Scientist: The target is the glycine--tRNA ligase beta subunit from Pseudomonadota.

Target sequence: MSYFRTLEEAAALAAANKRVSNILAKADDPVHASLQAALLKDPAEITLATHLVVLLEKLQPMFETGRYQDALVELAALREPVDAFFDSVMVMAEDNQVRVNRLTLLSQLRELFLQVADISLLQ

Starting nanobody, numbered sequentially along the chain: QVQLQESGGGLVQAGGSLRLSCAASGNTISSFLAGWYRQAPGKEREFVAGIAESGINYADSVKGRFTISRDNAKNTVYLQMNSLKPEDTAVYYCAALDVDGLRPYWGQGTQVTVSS

Modelled complex:
């Protein structure tokens, strides 16, 4: 895995984190501690949630063995789902429960981005 | 806290069809974001299809050819695979994703081989 590819993935992560943070900053709604699968309505929303859950399983051994640059590279798998989510999903849904769930998904994503970025920059 | 068992894999000619089944036990499959993944030799596991209470999603490579469905009474998720191509050859895994707990559960996998 090349150093150049790791820098490219770090830039993609920073861009995705900025998009997510801007949306969360606009929201007044509180987020929940956990997602509700029943409220995942849009195909892009389902795809993003699915990739997040599966990716966290893959990342766990990387965190446990200190492989944080490998974890950063693996976050590239979220790039397309994140882009598709923002292209097609209205985060500020009229239904309060759906809106809060979408914000919760973005909050979980932001938490993961920050965890990997903070740790990988210290390596 | 859920056990998953796939069945229905096998060898099929290009253009053919197969129906995969995923029987869940130990918990109700509708409590999860259920789905199908596949892994071809030398490749990473990739998403195929997902089903939630309120929606269905497919990977672009299978859209229009594969159909995911769920039978809650039988606690079973299905993948109908039509117009199969050699590039669909893979081990197919059923997944039950606990989005609340951020944890996936996996079946053992079933081999699908599509001959040209």
């Amino acid at each position: 895995m090349s150093y150049f590819r790791t820098l490219e993935e770090a830039a993609a992560l920073a861009a995705a984190n900025k998009r997510v943070s801007n949306i969360l900053a606009k929201a007044d709604d509180p987020v929940h501690a956990s997602l509700q699968a029943a409220l995942l309505k849009d195909p892009a929303e389902i795809t993003l949630a699915t990739h997040l859950v599966v990716l966290l399983e893959k990342l766990q051994p990387m965190f446990e063995t200190g492989r944080y640059q490998d974890a950063l590279v693996e976050l590239a798998a979220l790039r397309e789902p994140v882009d598709a989510f923002f292209d097609s999903v209205m985060v500020m849904a009229e239904d309060n429960q759906v809106r809060v769930n979408r914000l919760t998904l973005l909050s979980q994503l932001r938490e993961l981005f920050l965890q990997v970025a903070d740790i990988s920059l210290l390596q | 806290q859920v056990q998953l068992q796939e069945s229905g894999g096998g060898l099929v000619q290009a253009g053919g069809s197969l129906r995969l089944s995923c029987a869940a036990s130990g918990n109700t499959i509708s409590s999860f974001l259920a789905g199908w993944y596949r892994q071809a030799p030398g490749k990473e596991r990739e998403f195929v299809a997902g089903i939630a209470e309120s929606g269905i999603n497919y990977a672009d490579s299978v859209k229009g050819r594969f159909t995911i469905s769920r039978d809650n009474a039988k606690n079973t998720v299905y993948l109908q695979m039509n117009s199969l191509k050699p590039e669909d050859t893979a081990v197919y895994y059923c997944a039950a994703l606990d989005v609340d707990g951020l944890r996936p559960y996996w079946g053992q996998g079933t081999q699908v081989t599509v001959s040209s």

Colleague: Every structure and outcome here reflects how a prediction model sees the interface, and none is a laboratory measurement.

Scientist: With the starting nanobody as the reference, would L33→I and L97→Y strengthen its grip?

Colleague: No, the predicted grip is far weaker. Binder L33, in CDR1, lies against target I46 and T50, while binder L97, in CDR3, covers target T50, V53 and V54. The variant has no reliable placement on the target. Tyrosine may be too bulky for that helix face, but the substitutions aren't separated. The reference stays.

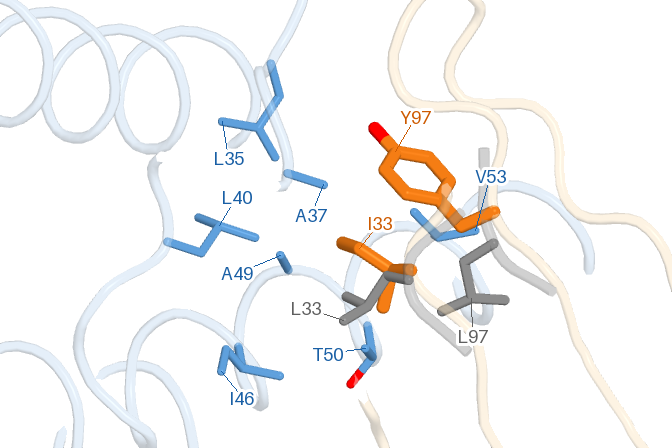
Binder L33→I and L97→Y near target I46, T50 and V53, with old side chains gray, new ones orange and target residues blue. Throughout, dashed lines are the polar contacts of just the one model drawn; the text counts only contacts that most of the models share.

Scientist: Tell me whether L33→K with S54→K affects binding.

Colleague: It seems to: predicted binding falls sharply. Binder L33 had hydrophobic contact with target I46, and binder S54, in CDR2, hydrogen-bonded to the target's L40 backbone and touched its K41. Again the model finds no convincing arrangement. One lysine might bury a charge and the other repel target K41. Neither is kept.

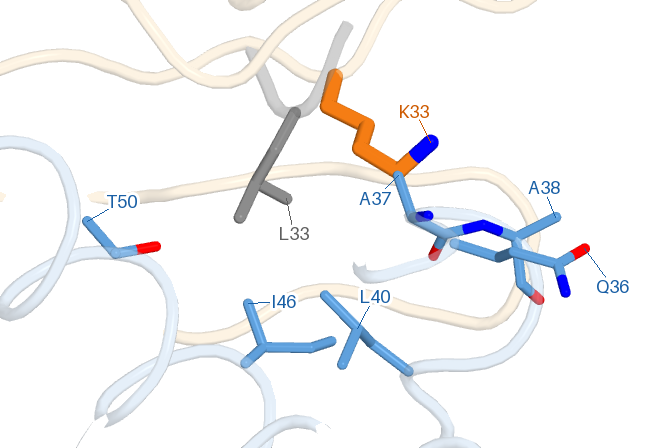
Binder L33→K near target L40, I46 and T50, with the variant laid onto the earlier design's pose.

Scientist: State how I56→A with L97→I alters the interaction.

Colleague: The predicted interaction is enhanced. Binder I56, in CDR2, only grazed target P43 and I46, so alanine gives up little. Binder I97 keeps target T50 and V53 but leaves V54. Binder S54 gains a hydrogen bond to the target's K41 backbone, and binder L102 reaches target Q108. The loops may settle better, though neither substitution can take sole credit. This becomes the reference.

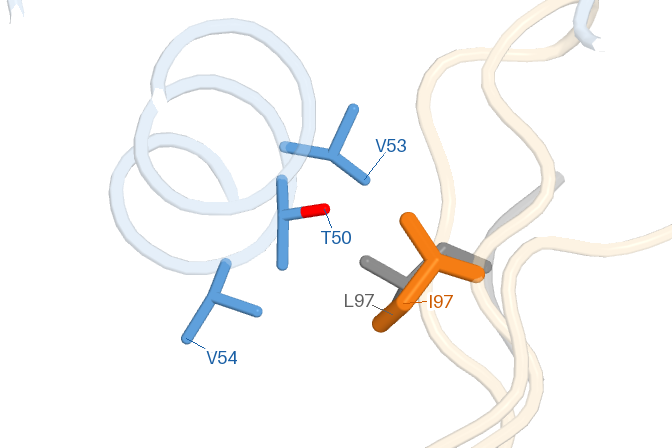
Binder L97→I beside target T50, V53 and V54.

Scientist: Do D100→I and L102→H, both in CDR3, make the binder stickier?

Colleague: No, it is predicted to be much less sticky. Binder D100 hydrogen-bonded to target S34, which isoleucine can only lean against. Binder H102 keeps leucine's contacts with target L56 and Q108 and adds a hydrogen bond to Q108. A hydrophobic group may suit the polar S34 poorly, but the contacts hardly explain so large a drop. The reference stays.

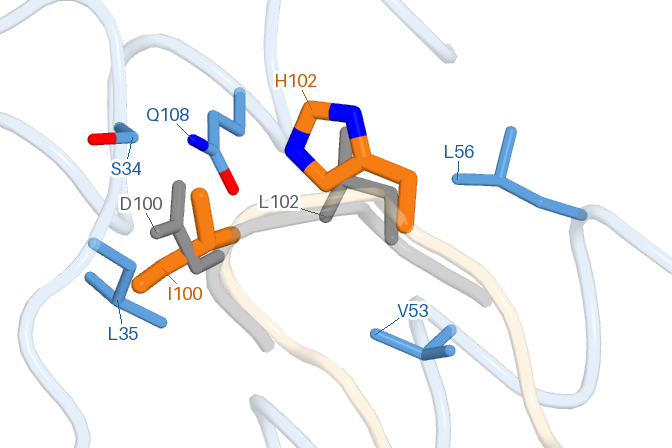
Binder D100→I and L102→H near target S34, L56 and Q108.

Scientist: After G55→V and V99→L, how well does it bind?

Colleague: Better than before, by the prediction. Binder G55, in CDR2, had no lasting contact, whereas valine nestles against target K41, D42, P43 and I46, where a loop enters a helix. Binder L99, in CDR3, retains target L35 and A37 but loses L40. Framework Y37 and F47 also gain contact with target T50. The new packing at binder 55 is a plausible cause, though not isolated. Both substitutions join the reference.

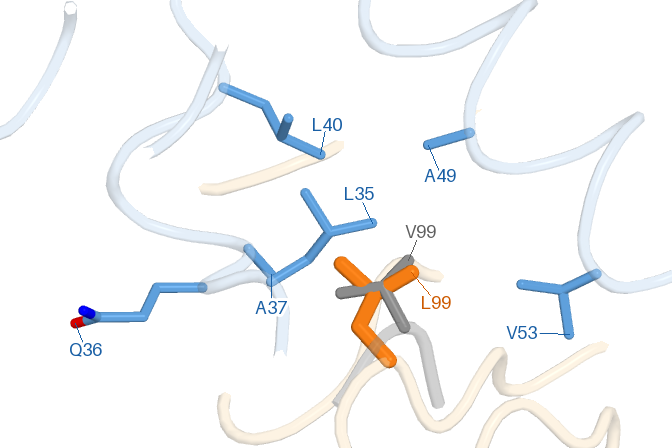
Binder V99→L near target L35, A37 and L40.

Scientist: Can you tell me whether D100→Q with R103→N improves or worsens binding?

Colleague: Neither; the prediction looks neutral. Binder Q100 still touches target S34 but lacks aspartate's hydrogen bond, suggesting that bond is dispensable. Binder 103, in CDR3, only skims target V53 with either side chain. The reference is unchanged.

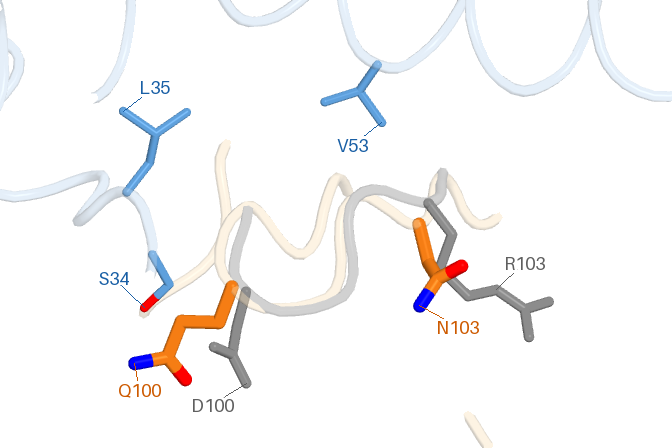
Binder D100→Q and R103→N near target S34, L35 and V53.

Scientist: Would N57→S and I97→L strengthen the grip?

Colleague: No, predicted binding stays roughly where it was. Binder S57, in CDR2, does what asparagine did, hydrogen-bonding to target T47 and the P43 backbone while resting on P43 and I46. Binder L97 covers target T50 and V53 just as isoleucine did. Both look like equivalent exchanges, and neither is adopted.

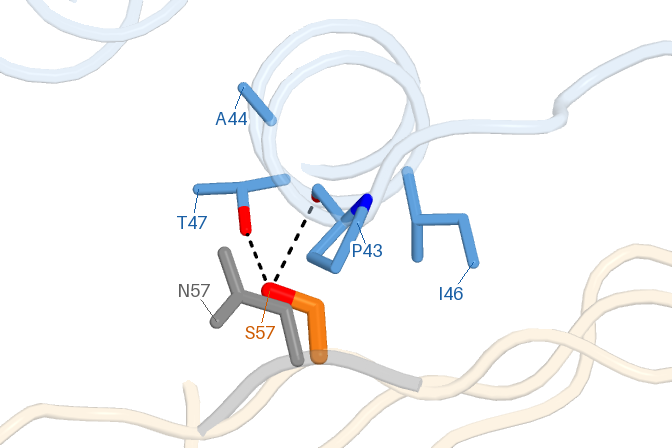
Binder N57→S beside target P43, I46 and T47.

Scientist: Tell me whether L102→Y with R103→M affects binding.

Colleague: It doesn't appear to in the model. Binder Y102 leaves target L56, keeps Q108, spreads over S34, L35 and V53, and hydrogen-bonds to the backbone of target A33 and L35. Binder M103 stays as peripheral as arginine. The added bonds bring no net gain, perhaps because they merely replace bonds to water. The reference stays.

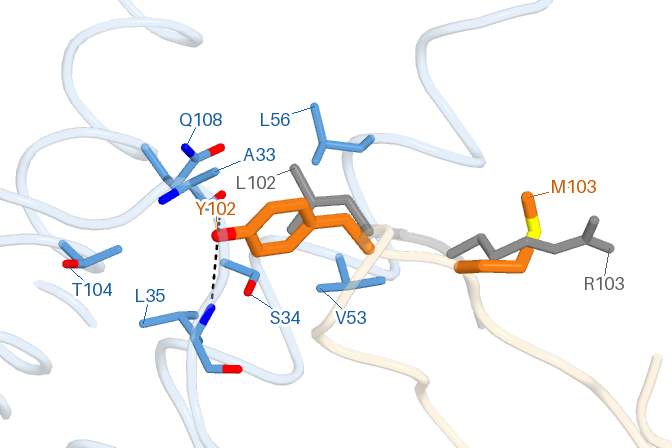
Binder L102→Y and R103→M near target A33, S34, L35, V53 and Q108.

Scientist: State how F32→S with L102→T alters the interaction.

Colleague: It leaves the predicted interaction essentially unaltered. Binder 32, in CDR1, just brushes target A37 before and after. Binder T102 gives up leucine's packing on target L56 and Q108 and only skims V53 and L56. Neither large side chain seems essential, and the reference holds.

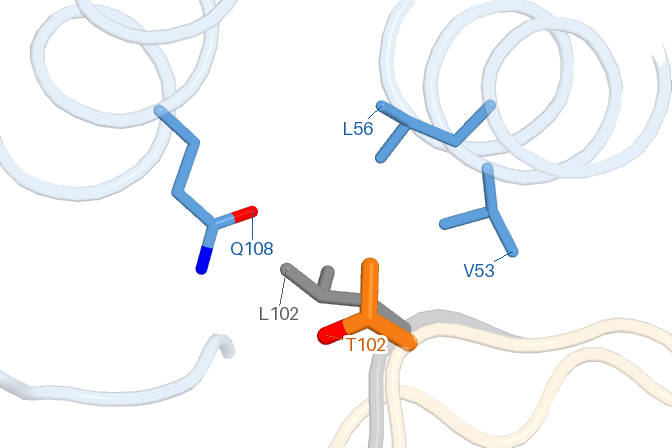
Binder L102→T near target V53, L56 and Q108.

Scientist: Do G50→K and A56→G, both in CDR2, make it stickier?

Colleague: No, far less sticky in the prediction. Binder G50 lay just within reach of target I46. Lysine there hydrogen-bonds to target T47, but binder Y37 and F47 lose target T50, and binder L33 loses target L40. Binder G56 gives up only a faint touch on target P43. Lysine may wedge the surfaces apart, or the new glycine may loosen the loop. Both are dropped.

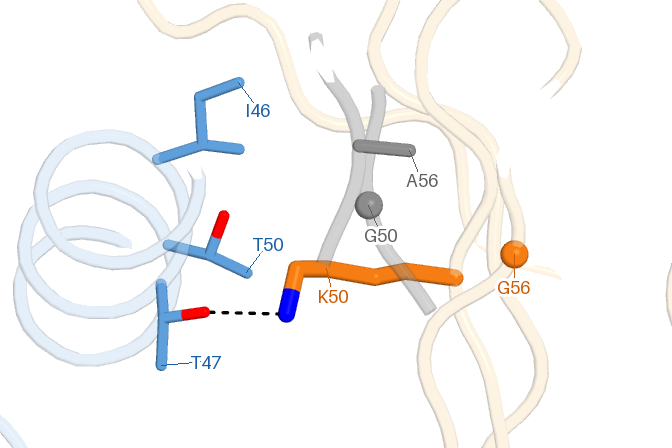
Binder G50→K and A56→G near target I46, T47 and T50.

Scientist: After L33→A and N57→S, how well does it bind?

Colleague: Probably about as well as before. Binder A33 loses leucine's packing on target L40 and I46 and only grazes A37 and T50, while binder S57 preserves asparagine's hydrogen bonds. A smaller residue at binder 33 seems tolerable, at least alongside that serine. The reference stays.

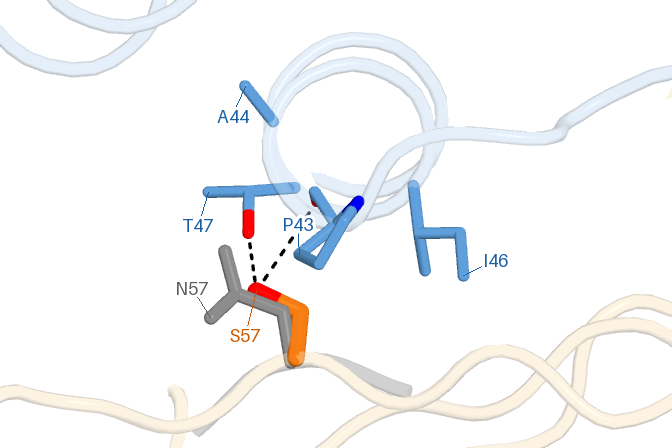
Binder N57→S next to target P43, I46 and T47.

Scientist: Can you tell me whether L33→I with P104→D improves or worsens binding?

Colleague: It worsens predicted binding. Binder I33 keeps target L40 but loses I46. Binder P104, in CDR3, rested on target V54 and E57; aspartate keeps V54 but brings a negative charge close to E57. The salt bridge from framework E44 to target K58 also disappears. Repulsion is a plausible cause, and the pair is not kept.

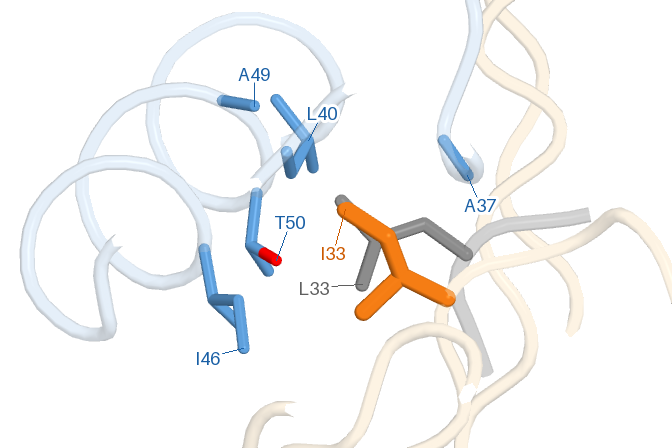
Binder L33→I near target A37, L40 and I46.

Scientist: Would A52→Y and L102→N strengthen the grip?

Colleague: No, the modelled grip weakens greatly. Binder A52, in CDR2, sat against target L40. Tyrosine instead meets target A37 and A38, hydrogen-bonding to the A38 backbone, while binder Y37 and F47 lose target T50. Binder N102 loses leucine's packing on target L56 and Q108. Since threonine lost that too without evident cost, I suspect crowding by the tyrosine. The reference stays.

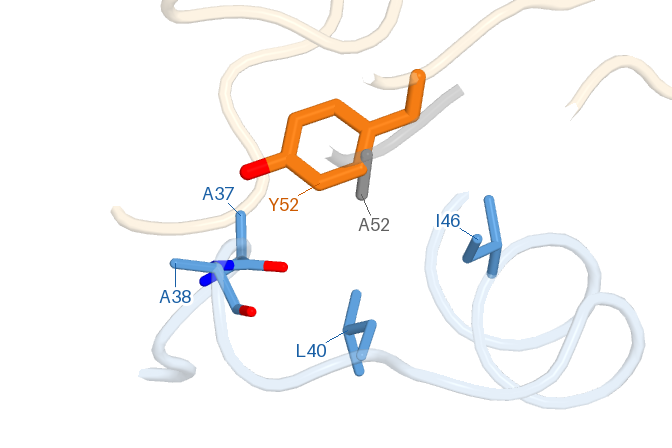
Binder A52→Y near target A37, A38 and L40.

Scientist: Tell me whether L33→I with D100→N affects binding.

Colleague: It doesn't appear to in the prediction. Binder I33 again keeps target L40 without I46, and binder N100 retains the hydrogen bond to target S34, so the charge seems unnecessary. With isoleucine tolerated here, L97→Y and P104→D become the likelier culprits in their rounds. The reference is unchanged.

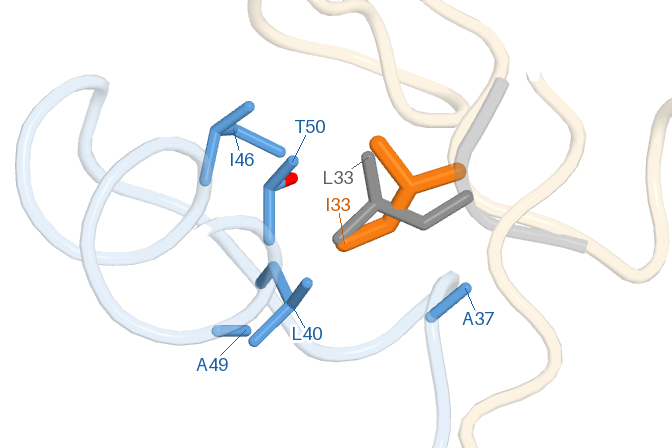
Binder L33→I beside target L40, I46 and T50.

Scientist: State how A52→G with N57→S alters the interaction.

Colleague: The computed interaction is enhanced. Binder G52 gives up alanine's contact with target L40 and only brushes A37 and I46, while binder L33 gains target A37 and A49. Binder S57 keeps its bonds to target P43 and T47. Serine came with no gain in earlier rounds, so glycine may be helping by giving the loop room, though it never appears alone. This becomes the reference.

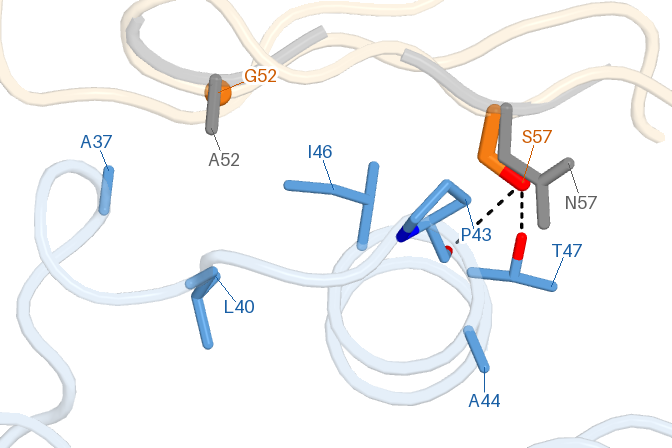
Binder A52→G and N57→S near target A37, L40, P43, I46 and T47.

Scientist: Do S31→G and V55→T make it stickier?

Colleague: No, about equally sticky in the model. Binder 31, in CDR1, hardly reaches target A37 either way. Binder T55 keeps valine's packing on target K41, D42, P43 and I46 and adds a hydrogen bond to the K41 backbone. Their shared branched shape may matter more than polarity. The reference stays.

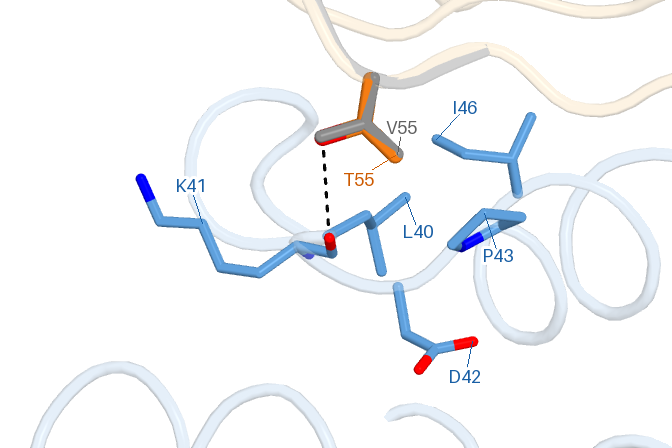
Binder V55→T against target K41, D42, P43 and I46.

Scientist: After S31→N and L33→F, how well does it bind?

Colleague: Probably far less well. Binder N31 stays marginal near target A37. Binder F33 keeps target A37 and L40 and trades A49 for I46 and T50, but binder Y37 and F47 lose target T50, and binder P104 loses target V54. The ring may displace its neighbours from the helix. Neither substitution is kept.

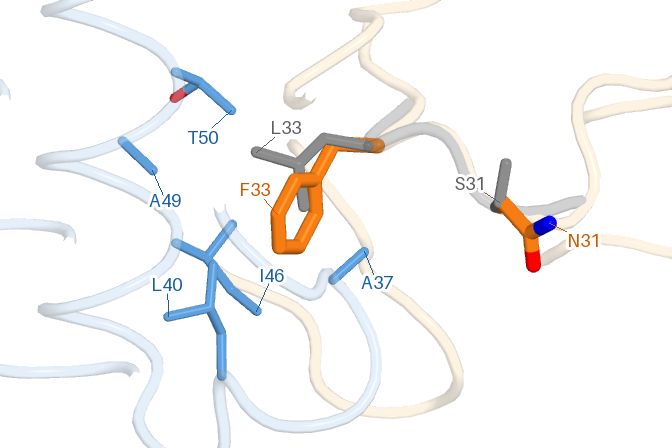
Binder S31→N and L33→F near target A37, L40, I46, A49 and T50.

Scientist: Which design comes out best overall?

Colleague: The one carrying A52→G, G55→V, I56→A, N57→S, L97→I and V99→L. It is predicted to bind far better than the start, with a confidently modelled interface.

Its sequence: QVQLQESGGGLVQAGGSLRLSCAASGNTISSFLAGWYRQAPGKEREFVAGIGESVASYADSVKGRFTISRDNAKNTVYLQMNSLKPEDTAVYYCAAIDLDGLRPYWGQGTQVTVSS

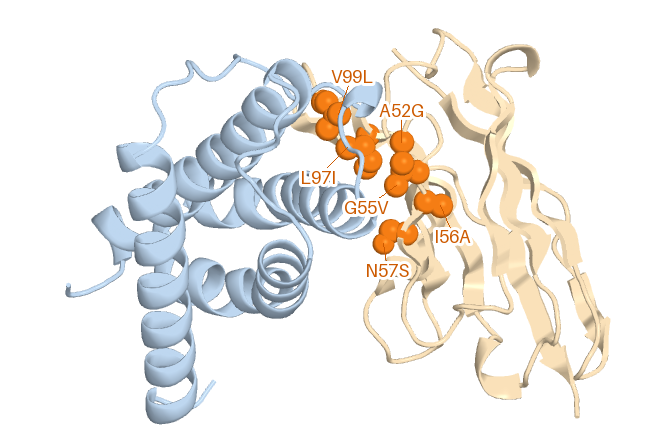
The whole final complex, with the target pale blue, the binder pale orange and side chains that differ from the start as orange spheres.

Scientist: What does this target want from a binder?

Colleague: The predictions favor close, mostly hydrophobic cover of the target helix around T50, V53 and V54, supplied by binder Y37, F47, P104, W106 and isoleucine or leucine at 97. At one edge, binder E44 pairs with target K58, and W106 hydrogen-bonds to target E57. Towards the other, they favor valine or threonine at binder 55 against target K41 to I46, and serine or asparagine at 57 bonding to target P43 and T47. Aliphatic residues at binder 33 and 99 meet the target's L35 to L40 stretch, and binder 50 and 52 seem best kept tiny.

Binder 31, 32 and 103 look permissive, 100 accepts several polar residues, and 102 tolerates some very different sizes. Since substitutions came in pairs, the warnings are inferences: avoid aromatic rings at binder 33, 52 and 97, lysine at 33, 50 and 54, and a negative charge at 104. Above all, the predictions disfavor winning a new contact at the expense of the packing on the target's helix.